A nanobody against the CdiI C-terminal domain

A tryptophan lay beside a patch of leucine, isoleucine and methionine in an otherwise largely acidic site on the target, a CdiI C-terminal domain-containing protein from Enterobacterales.

Target sequence: MDNLLLSWSTLQNGGSEKYPSWERVNNLLHSLKINSGCVTIDYLDNEGYLLSELQVRMDNGIYLVTMLDENDEIFTFWDPTQSNDKIDILGDYWPARQLTKDFDFVVKVFKEFFDTGNVSKELLN

Starting nanobody (VHH) sequence: QLQLVESGGGLVQAGGSMRLSCAASRNVRSDTVGWHRQAPGKQRELVAKIYRRSPDYADSVKGRFTISRDNTKNTVYLQMNSLKVEDTAVYYCAALDPFTGILYWGQGTQVTVSS

This is the structural model for those sequences.
Amino acid sequence: MDNLLLSWSTLQNGGSEKYPSWERVNNLLHSLKINSGCVTIDYLDNEGYLLSELQVRMDNGIYLVTMLDENDEIFTFWDPTQSNDKIDILGDYWPARQLTKDFDFVVKVFKEFFDTGNVSKELLN
Amino acid sequence: QLQLVESGGGLVQAGGSMRLSCAASRNVRSDTVGWHRQAPGKQRELVAKIYRRSPDYADSVKGRFTISRDNTKNTVYLQMNSLKVEDTAVYYCAALDPFTGILYWGQGTQVTVSS
């Protein structure tokens, strides 16, 4: 069993949980649809140090999904058809090209990361 | 927006020990988290930082100070041993978010080392 850590921070609550089930992760993602905040999965090594991390931030129905891999490379959603306008996500500004309103996409990315510790370049790049 | 709150400061006798805590409003395992300090009339200086498992220290504190993470909390610690009067300063927690590139600061906690 992989060393997973689930973390969340919303207006209603925050916490962390070792060895989460997918059901638990999915429930937190659904809560994020209506509660601005952040949900994170960390893959940890046997000593508790970070291997890779997937995070989603939600504000006003808009999602920012980011991944940091084992090689310190950063991956995001990317839609080149969107503008370069900056949008406020939880107090920080991001280009619209890195943001999505597609919750099902967020769940798909989180499921892939939950299962494998990585996400394909077709989903994040 | 990341919020950082320092605690654990106070008055300590020279040669003593003190542990500072930095509580973060979210998971900071991917951040570079560090401690800076500012003595009266001086510029703020980096004391220690940690990224993943790799700590780094200013020469003036090597061997005396230890930075660490709590694996169960969004908390980073600075253990300060063999304290000297010159360690007297306001200590600030800072975290660099790798995704935004923004360095976030706490409000600071006073450490006073008496002779």
């Amino acid at each position: 069993m992989d060393n997973l850590l689930l973390s969340w921070s919303t207006l209603q609550n925050g916490g962390s949980e070792k060895y989460p089930s997918w059901e638990r992760v999915n429930n937190l993602l659904h809560s994020l649809k209506i509660n601005s905040g952040c949900v994170t999965i960390d893959y940890l090594d046997n000593e508790g140090y970070l291997l890779s991390e997937l995070q989603v931030r939600m504000d006003n129905g808009i999602y920012l999904v980011t991944m940091l891999d084992e090689n310190d490379e950063i991956f995001t959603f990317w839609d080149p058809t969107q503008s370069n306008d900056k949008i406020d996500i939880l107090g920080d500004y991001w280009p619209a090209r890195q943001l999505t309103k597609d919750f099902d996409f967020v769940v798909k990315v989180f499921k892939e990361f939950f299962d494998t510790g990585n996400v394909s370049k077709e989903l994040l790049n | 927006q990341l919020q950082l709150v320092e605690s654990g400061g106070g008055l300590v006798q020279a040669g003593g020990s003190m542990r500072l805590s930095c509580a973060a409003s979210r998971n900071v395992r991917s951040d570079t988290v560090g401690w800076h300090r500012q003595a009266p009339g001086k510029q703020r200086e980096l004391v220690a930082k940690i990224y993943r498992r790799s700590p780094d220290y200013a020469d003036s504190v090597k061997g005396r100070f230890t930075i660490s993470r709590d694996n169960t909390k969004n908390t980073v610690y600075l253990q300060m041993n063999s304290l000297k009067v010159e360690d007297t300063a306001v200590y600030y927690c800072a975290a660099l978010d790798p995704f935004t590139g923004i360095l976030y600061w706490g409000q600071g906690t006073q450490v006073t080392v008496s002779s």

In the starting model, the binder's CDR3 loop covered that tryptophan, Trp94, while CDR1 lay across the strands bearing target Ser7, Asp42 and Glu53, and CDR2 reached target Tyr49 and Asp72. Numbering runs sequentially along each chain and follows no antibody scheme. All structures and binding effects here were computed, and only experiments could confirm them. Each mutant was made from, and compared with, the working design, meaning the best one up to that point.

Mutant 1. Binder Arg52 and Arg53, in CDR2, were both swapped to Leu. Arg52 had formed a salt bridge with target Asp72 and hydrogen bonds to the backbone of Leu50, Leu51 and Asp69; Arg53 had paired with target Asp45 and Glu47 and rested on Tyr49. Predicted binding was greatly reduced. The mutant could not be placed reliably on the target, perhaps because leucine offers neither charge nor side-chain hydrogen bonds.

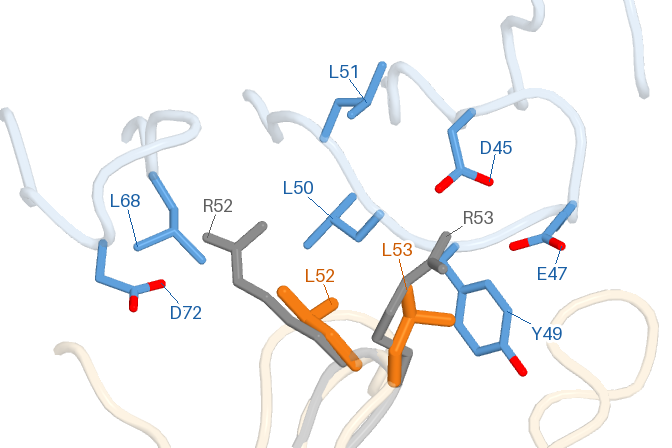
Arg52 and Arg53 to Leu, overlaid on the earlier pose near target Asp45, Glu47, Tyr49 and Asp72, with old side chains gray, new ones orange and target residues blue. In every panel, a dashed line is a polar contact in that particular model; the description keeps to bonds found in a majority of the models.

Mutant 2. Binder Tyr51, which lay against target Asp72 and hydrogen-bonded to it, was swapped to Lys. Predicted binding was essentially unchanged, and the starting design stayed. Lysine formed a salt bridge with Asp72, apparently an even trade for the tyrosine's contacts.

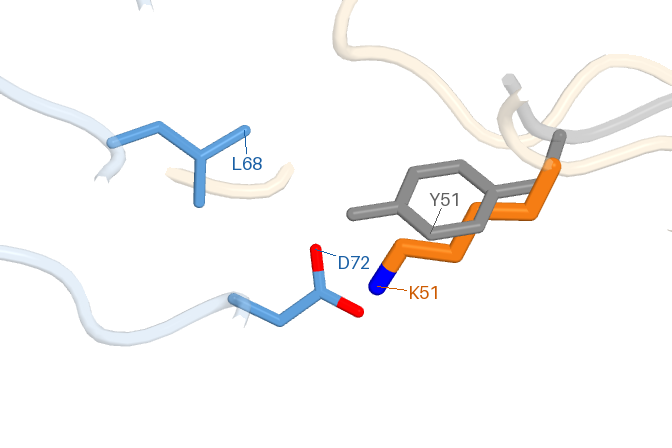
Tyr51 to Lys, beside target Leu68 and Asp72.

Mutant 3. Arg29 to Ser, in the binder's CDR1, was combined with Tyr51 to Lys. The arginine had leaned on target Leu5, and the tyrosine on Asp72. Predicted binding was improved, and both swaps entered the working design. Ser29 hydrogen-bonded to target Asp42 and touched Leu50, while Lys51 paired with Asp72. Binder Asn27 also reached target Thr40, and framework Thr72 met target Leu5. Since Lys51 alone had been neutral, the serine probably supplied the gain, perhaps by letting CDR1 settle closer.

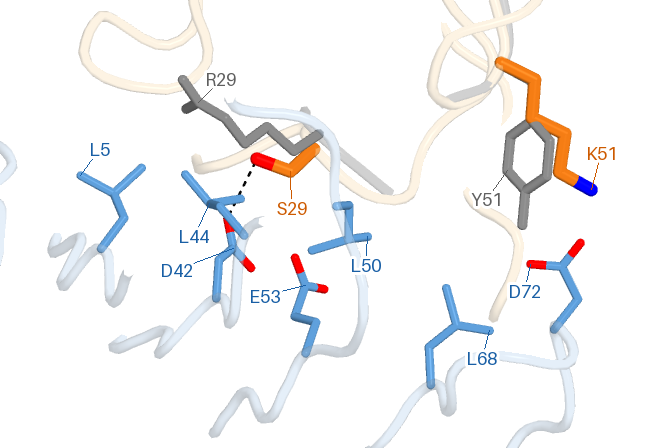
Arg29 to Ser and Tyr51 to Lys, with target Leu5, Asp42, Leu50 and Asp72.

Mutant 4. Binder Ser29, the partner of target Asp42 and Leu50, was swapped to Asp. Predicted binding was far weaker, and serine stayed. No dependable arrangement of the complex emerged. A likely cause was repulsion between the new carboxylate and Asp42.

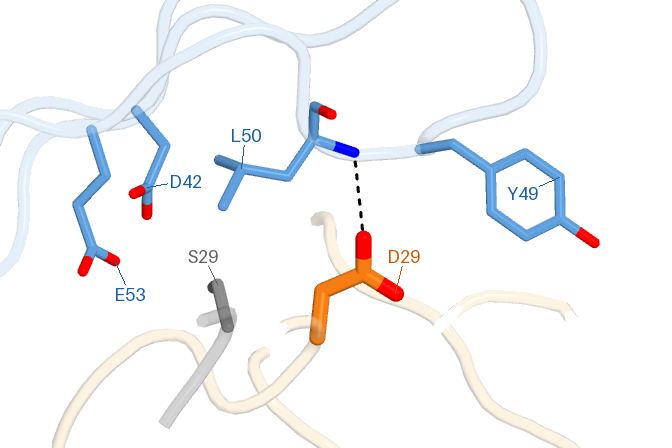
Ser29 to Asp, near target Asp42, Leu50 and Glu53.

Mutant 5. Binder Arg53 was swapped to His. It had made salt bridges with target Asp45 and Glu47 and lain against Tyr49. The swap was expected to help and was carried forward. Histidine kept the Tyr49 contact without the salt bridges, and binder Tyr104 settled against target Asp92. The bridges may have been worth little, as exposed ion pairs often are, and a compact ring may have suited the tyrosine better.

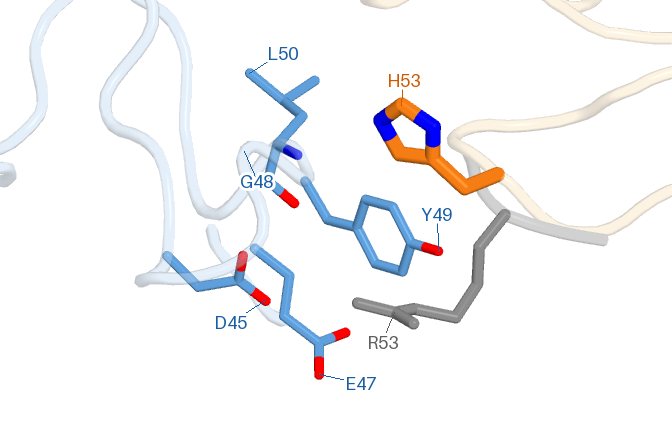
Arg53 to His, with target Asp45, Glu47 and Tyr49.

Mutant 6. The binder received His53 to Val and, in CDR3, Pro98 to Val. Histidine had rested on target Tyr49, and proline had only grazed Ile74. The pair was predicted to be very harmful and was dropped. Val53 still met Tyr49, Val98 brushed target Leu68 and Ile74, and the backbone of binder Ser25 gained a hydrogen bond to target Ser9. These contacts did not explain the loss, though the histidine ring or proline's stiffness may have mattered.

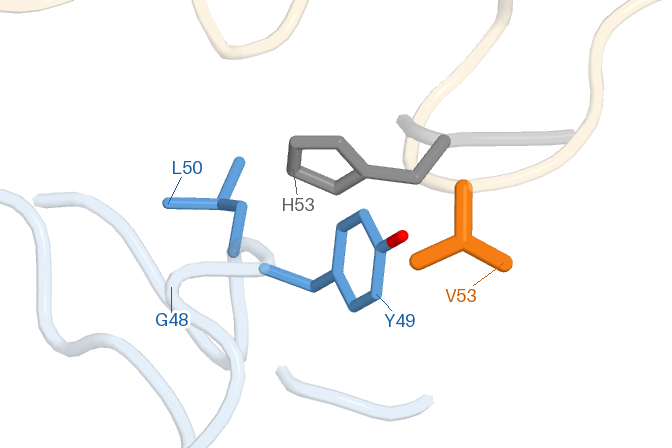
His53 to Val, beside target Gly48, Tyr49 and Leu50.

Mutant 7. Binder Lys51, salt-bridged to target Asp72, became His, and binder Pro98, at the edge of target Ile74, became Tyr. Predicted binding was much weaker, so neither was kept. His51 hydrogen-bonded to Asp72, while Tyr98 covered target Leu68, Asp72 and Ile74 and bonded to the Asp72 backbone. Binder Asp97, however, now lay near target Asp92. That repulsion, the lost salt bridge or a reshaped loop could have outweighed the added contact.

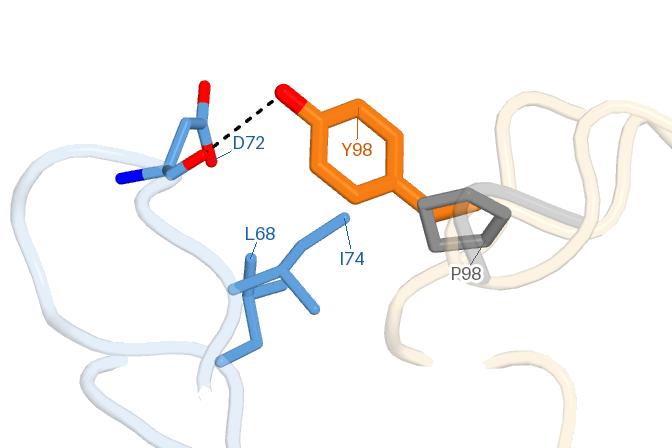
Pro98 to Tyr, with target Leu68, Asp72 and Ile74.

Mutant 8. The binder swaps were Ser29 to Ile and Tyr104 to Phe. The old residues had hydrogen-bonded to target Asp42 and Asp92, respectively. Predicted binding was sharply reduced, and the working design stood. Ile29 pressed against Asp42 without bonding, Phe104 scarcely reached Asp92, and binder Asp97 again approached that acid. Depriving carboxylates of hydroxyl partners was plausibly costly, though neither swap was isolated.

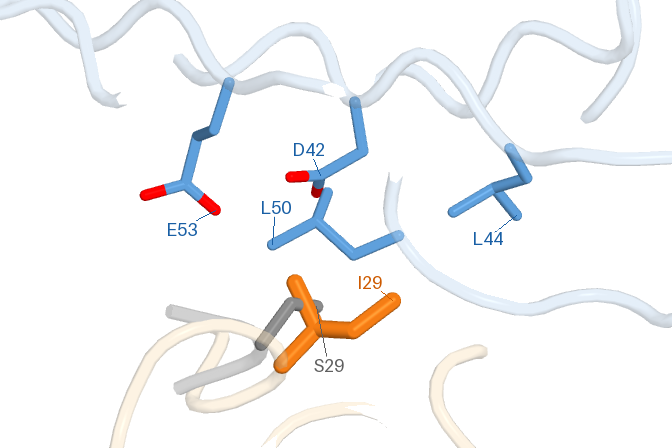
Ser29 to Ile, among target Asp42, Leu44, Leu50 and Glu53.

Mutant 9. Binder Asp31, a CDR1 residue without lasting contact with the target, was swapped to His. This was expected to hurt and was not adopted. Histidine also stayed clear of the target, although binder Gln1 gained a hydrogen bond to the backbone of target Gly91. The contacts left the decline unexplained.

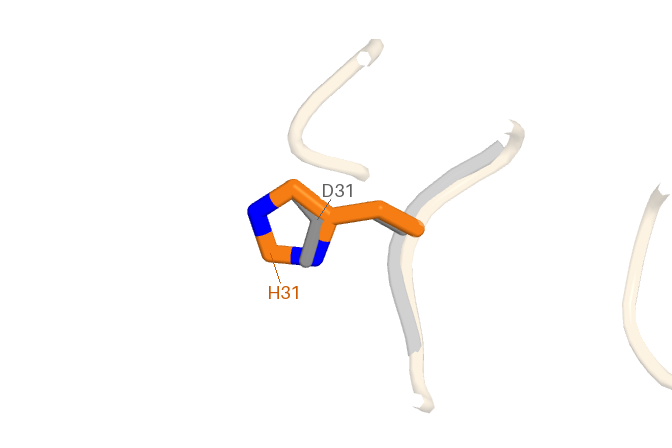
Asp31 to His, with no target residue near enough to be drawn.

Mutant 10. Binder Thr100, in CDR3, was swapped to Asn. It had sat against target Asp92 and Trp94. Predicted binding was stronger, and this mutant became the working design. Asn100 touched only Trp94, while binder Ser30 gained contact with target Leu68 and the backbone of binder Ser25 bonded to target Ser9. The benefit may have come from better seating of the binder as a whole.

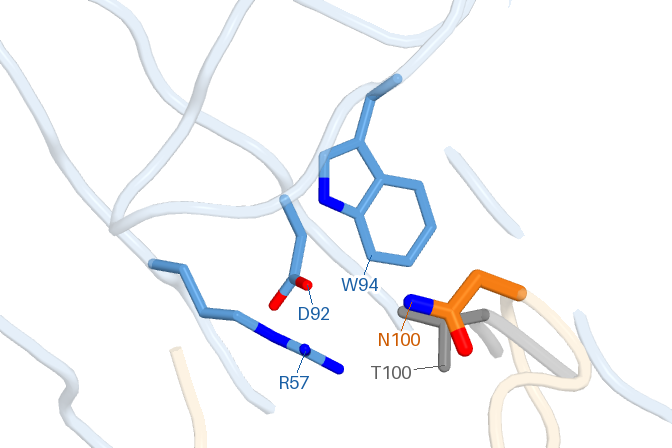
Thr100 to Asn, near target Arg57, Asp92 and Trp94.

Mutant 11. Binder Phe99 was swapped to Met. Its ring had nestled among target Thr66, Met67, Leu68, Ile74 and Trp94. Predicted binding was greatly reduced, and phenylalanine remained. Methionine reached all of these except Met67, and binder Ser30 parted from Leu68. A flexible chain probably filled this largely nonpolar patch less well than a flat ring.

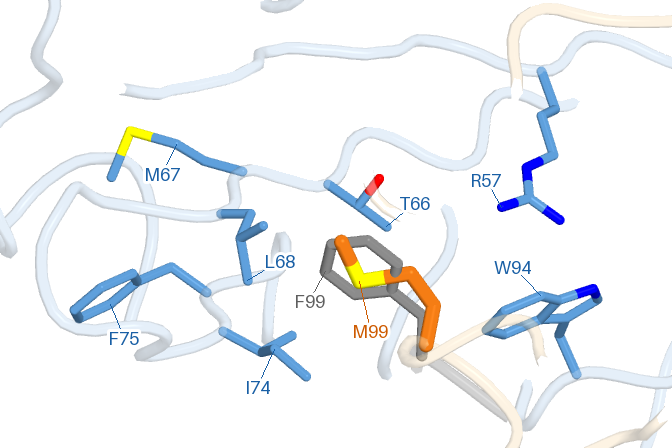
Phe99 to Met, among target Thr66, Met67, Leu68, Ile74 and Trp94.

Mutant 12. Ser29 to Ile was paired with Phe99 to Trp in the binder. Serine had bonded to target Asp42, and phenylalanine had occupied the patch beside Trp94. The combination was predicted to be very harmful and was discarded. Ile29 lay against target Asp42 and Leu50. Trp99 hydrogen-bonded to target Thr66 and kept Ile74 and Trp94, but exchanged Met67 and Leu68 for the polar Glu53 and Gln55. An oversized ring, the lost serine bond or both may have been responsible.

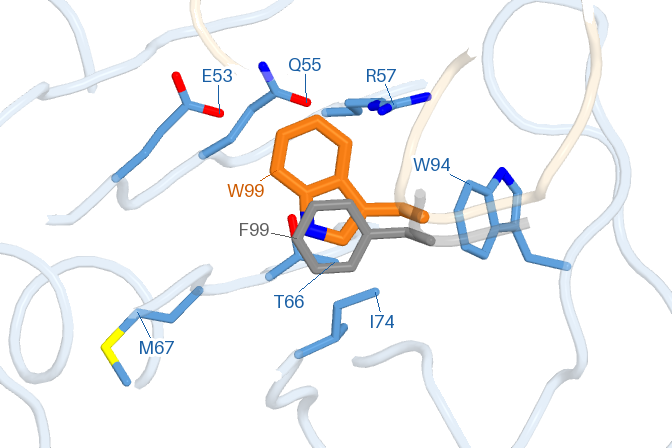
Phe99 to Trp, with target Glu53, Gln55, Thr66, Ile74 and Trp94.

Mutant 13. Binder Arg26, in CDR1, was swapped to Lys. It had touched target Cys38 while lying near the like-charged Arg57. Predicted binding was far weaker, so arginine stayed. Lysine remained near Arg57 but lost Cys38, and the links from binder Ser25 and Ser30 to target Ser9 and Leu68 disappeared. It seemingly kept the electrostatic cost without the compensating fit.

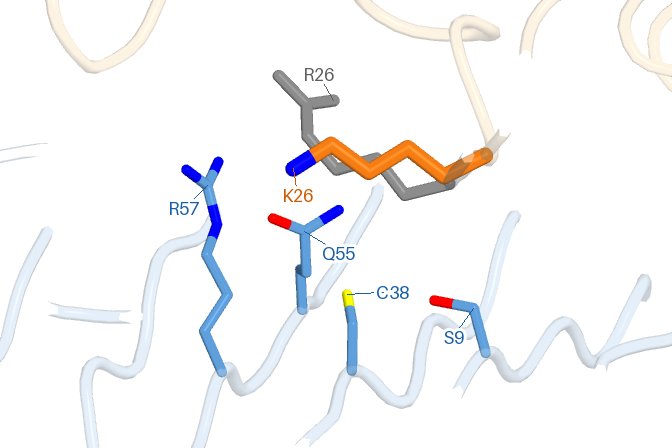
Arg26 to Lys, near target Ser9, Cys38 and Arg57.

Mutant 14. Binder Phe99, whose contacts spanned target Thr66, Met67, Leu68, Ile74 and Trp94, was swapped to Ile. The change was expected to hurt badly and was set aside. Isoleucine lost Met67 and Leu68, and binder Ser30 also left Leu68. Hydrophobicity was apparently insufficient without the phenyl ring's reach and shape.

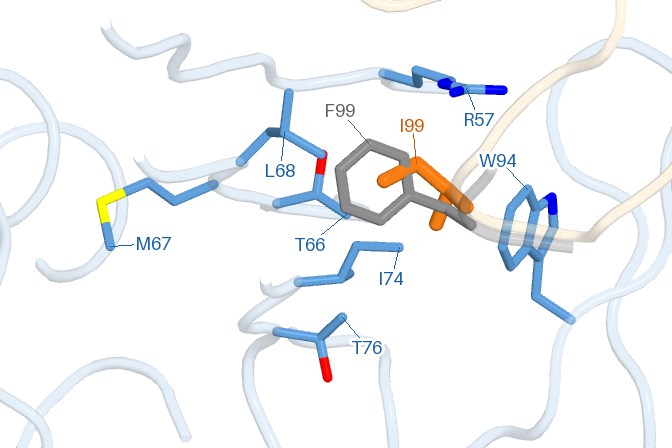
Phe99 to Ile, among target Thr66, Met67, Leu68, Ile74 and Trp94.

Mutant 15. Binder Val28 became Leu, and Asn100 became Gly. Valine had made no persistent target contact, whereas asparagine had rested on target Trp94. Predicted binding was much reduced, and neither swap was retained. Leu28 likewise found no partner, Gly100 only skimmed Trp94, and binder Gln1, Ser25 and Asn27 lost contacts. Glycine may have uncovered the tryptophan and loosened CDR3, or leucine may have displaced CDR1.

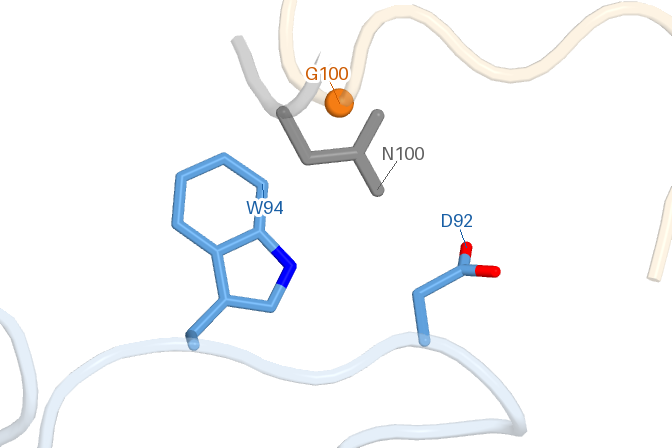
Asn100 to Gly, beside target Asp92 and Trp94.

Mutant 16. The binder received Asn27 to Val and Tyr104 to Lys. Asparagine had hydrogen-bonded to target Ser7 and Asp42 and touched Thr40; tyrosine had bonded to and lain against Asp92. Predicted binding was weaker, leaving the working design in place. Val27 kept only Thr40, Lys104 formed a salt bridge with Asp92, and binder framework residues Asn71 and Thr72 found new contacts. These gains may not have repaid the lost hydrogen bonds, but the swaps could not be judged separately.

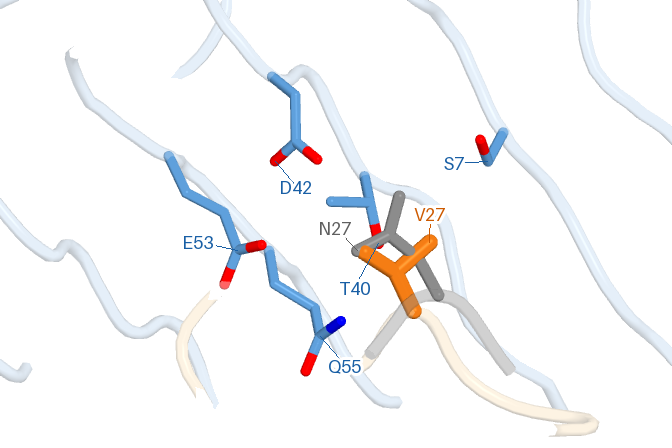
Asn27 to Val, with target Ser7, Thr40 and Asp42.

Mutant 17. Binder Arg52 was swapped to Asn. It had paired with target Asp72 and bonded to the backbone of Leu50, Leu51 and Asp69. Predicted binding was far weaker, and arginine was kept. Asparagine held only Leu50, binder His53 lost a hydrogen bond to that residue's backbone, and binder Ser30 and Phe99 lost target Leu68. A short, neutral amide presumably could not replace arginine's reach and charge.

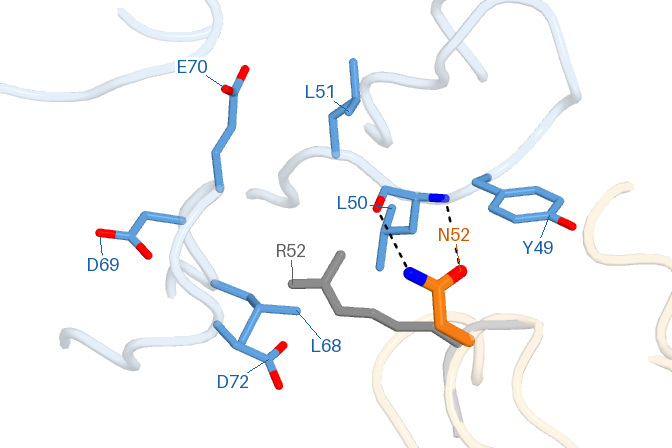
Arg52 to Asn, near target Leu50, Leu51, Asp69 and Asp72.

The best design overall was mutant 10, carrying Arg29 to Ser, Tyr51 to Lys, Arg53 to His and Thr100 to Asn. Its predicted binding was much stronger than that of the start, and its interface was modelled with confidence.

Final sequence: QLQLVESGGGLVQAGGSMRLSCAASRNVSSDTVGWHRQAPGKQRELVAKIKRHSPDYADSVKGRFTISRDNTKNTVYLQMNSLKVEDTAVYYCAALDPFNGILYWGQGTQVTVSS

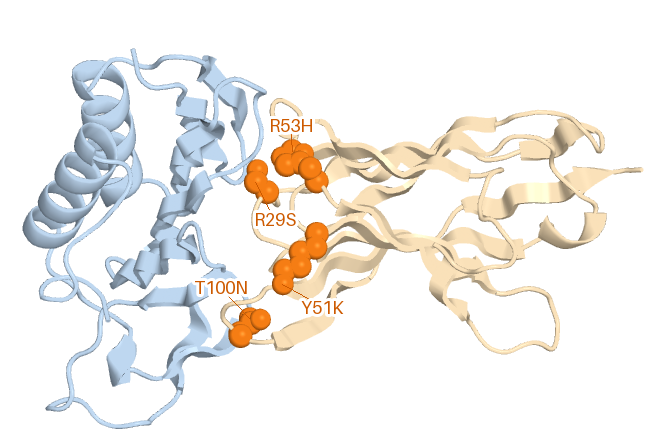
The whole final complex, with the target pale blue, the binder pale orange and side chains that differ from the start as orange spheres.

The predictions favored a binder anchored by Phe99 and Arg52. Position 99 called for a phenyl ring in the patch of target Met67, Leu68, Ile74 and Trp94. Position 52 called for a long, positive hydrogen-bond donor that reached both target Asp72 and the nearby backbone. In CDR1, arginine at 26 was preferred against target Cys38, and a small hydroxyl side chain at 29 beside Asp42. Histidine at 53 suited target Tyr49, asparagine at 100 suited Trp94, and lysine or tyrosine at 51 served Asp72 about equally. Keeping binder Asn27, Pro98 and Tyr104 also looked favorable, though only combined swaps tested them.

The predictions disfavored an acid at binder position 29, aliphatic replacements at 99, a short neutral side chain at 52, lysine at 26 and, despite its distance from the target, histidine at 31. On this acidic site, they tended to reward close fit and well-placed hydrogen bonds over extra salt bridges.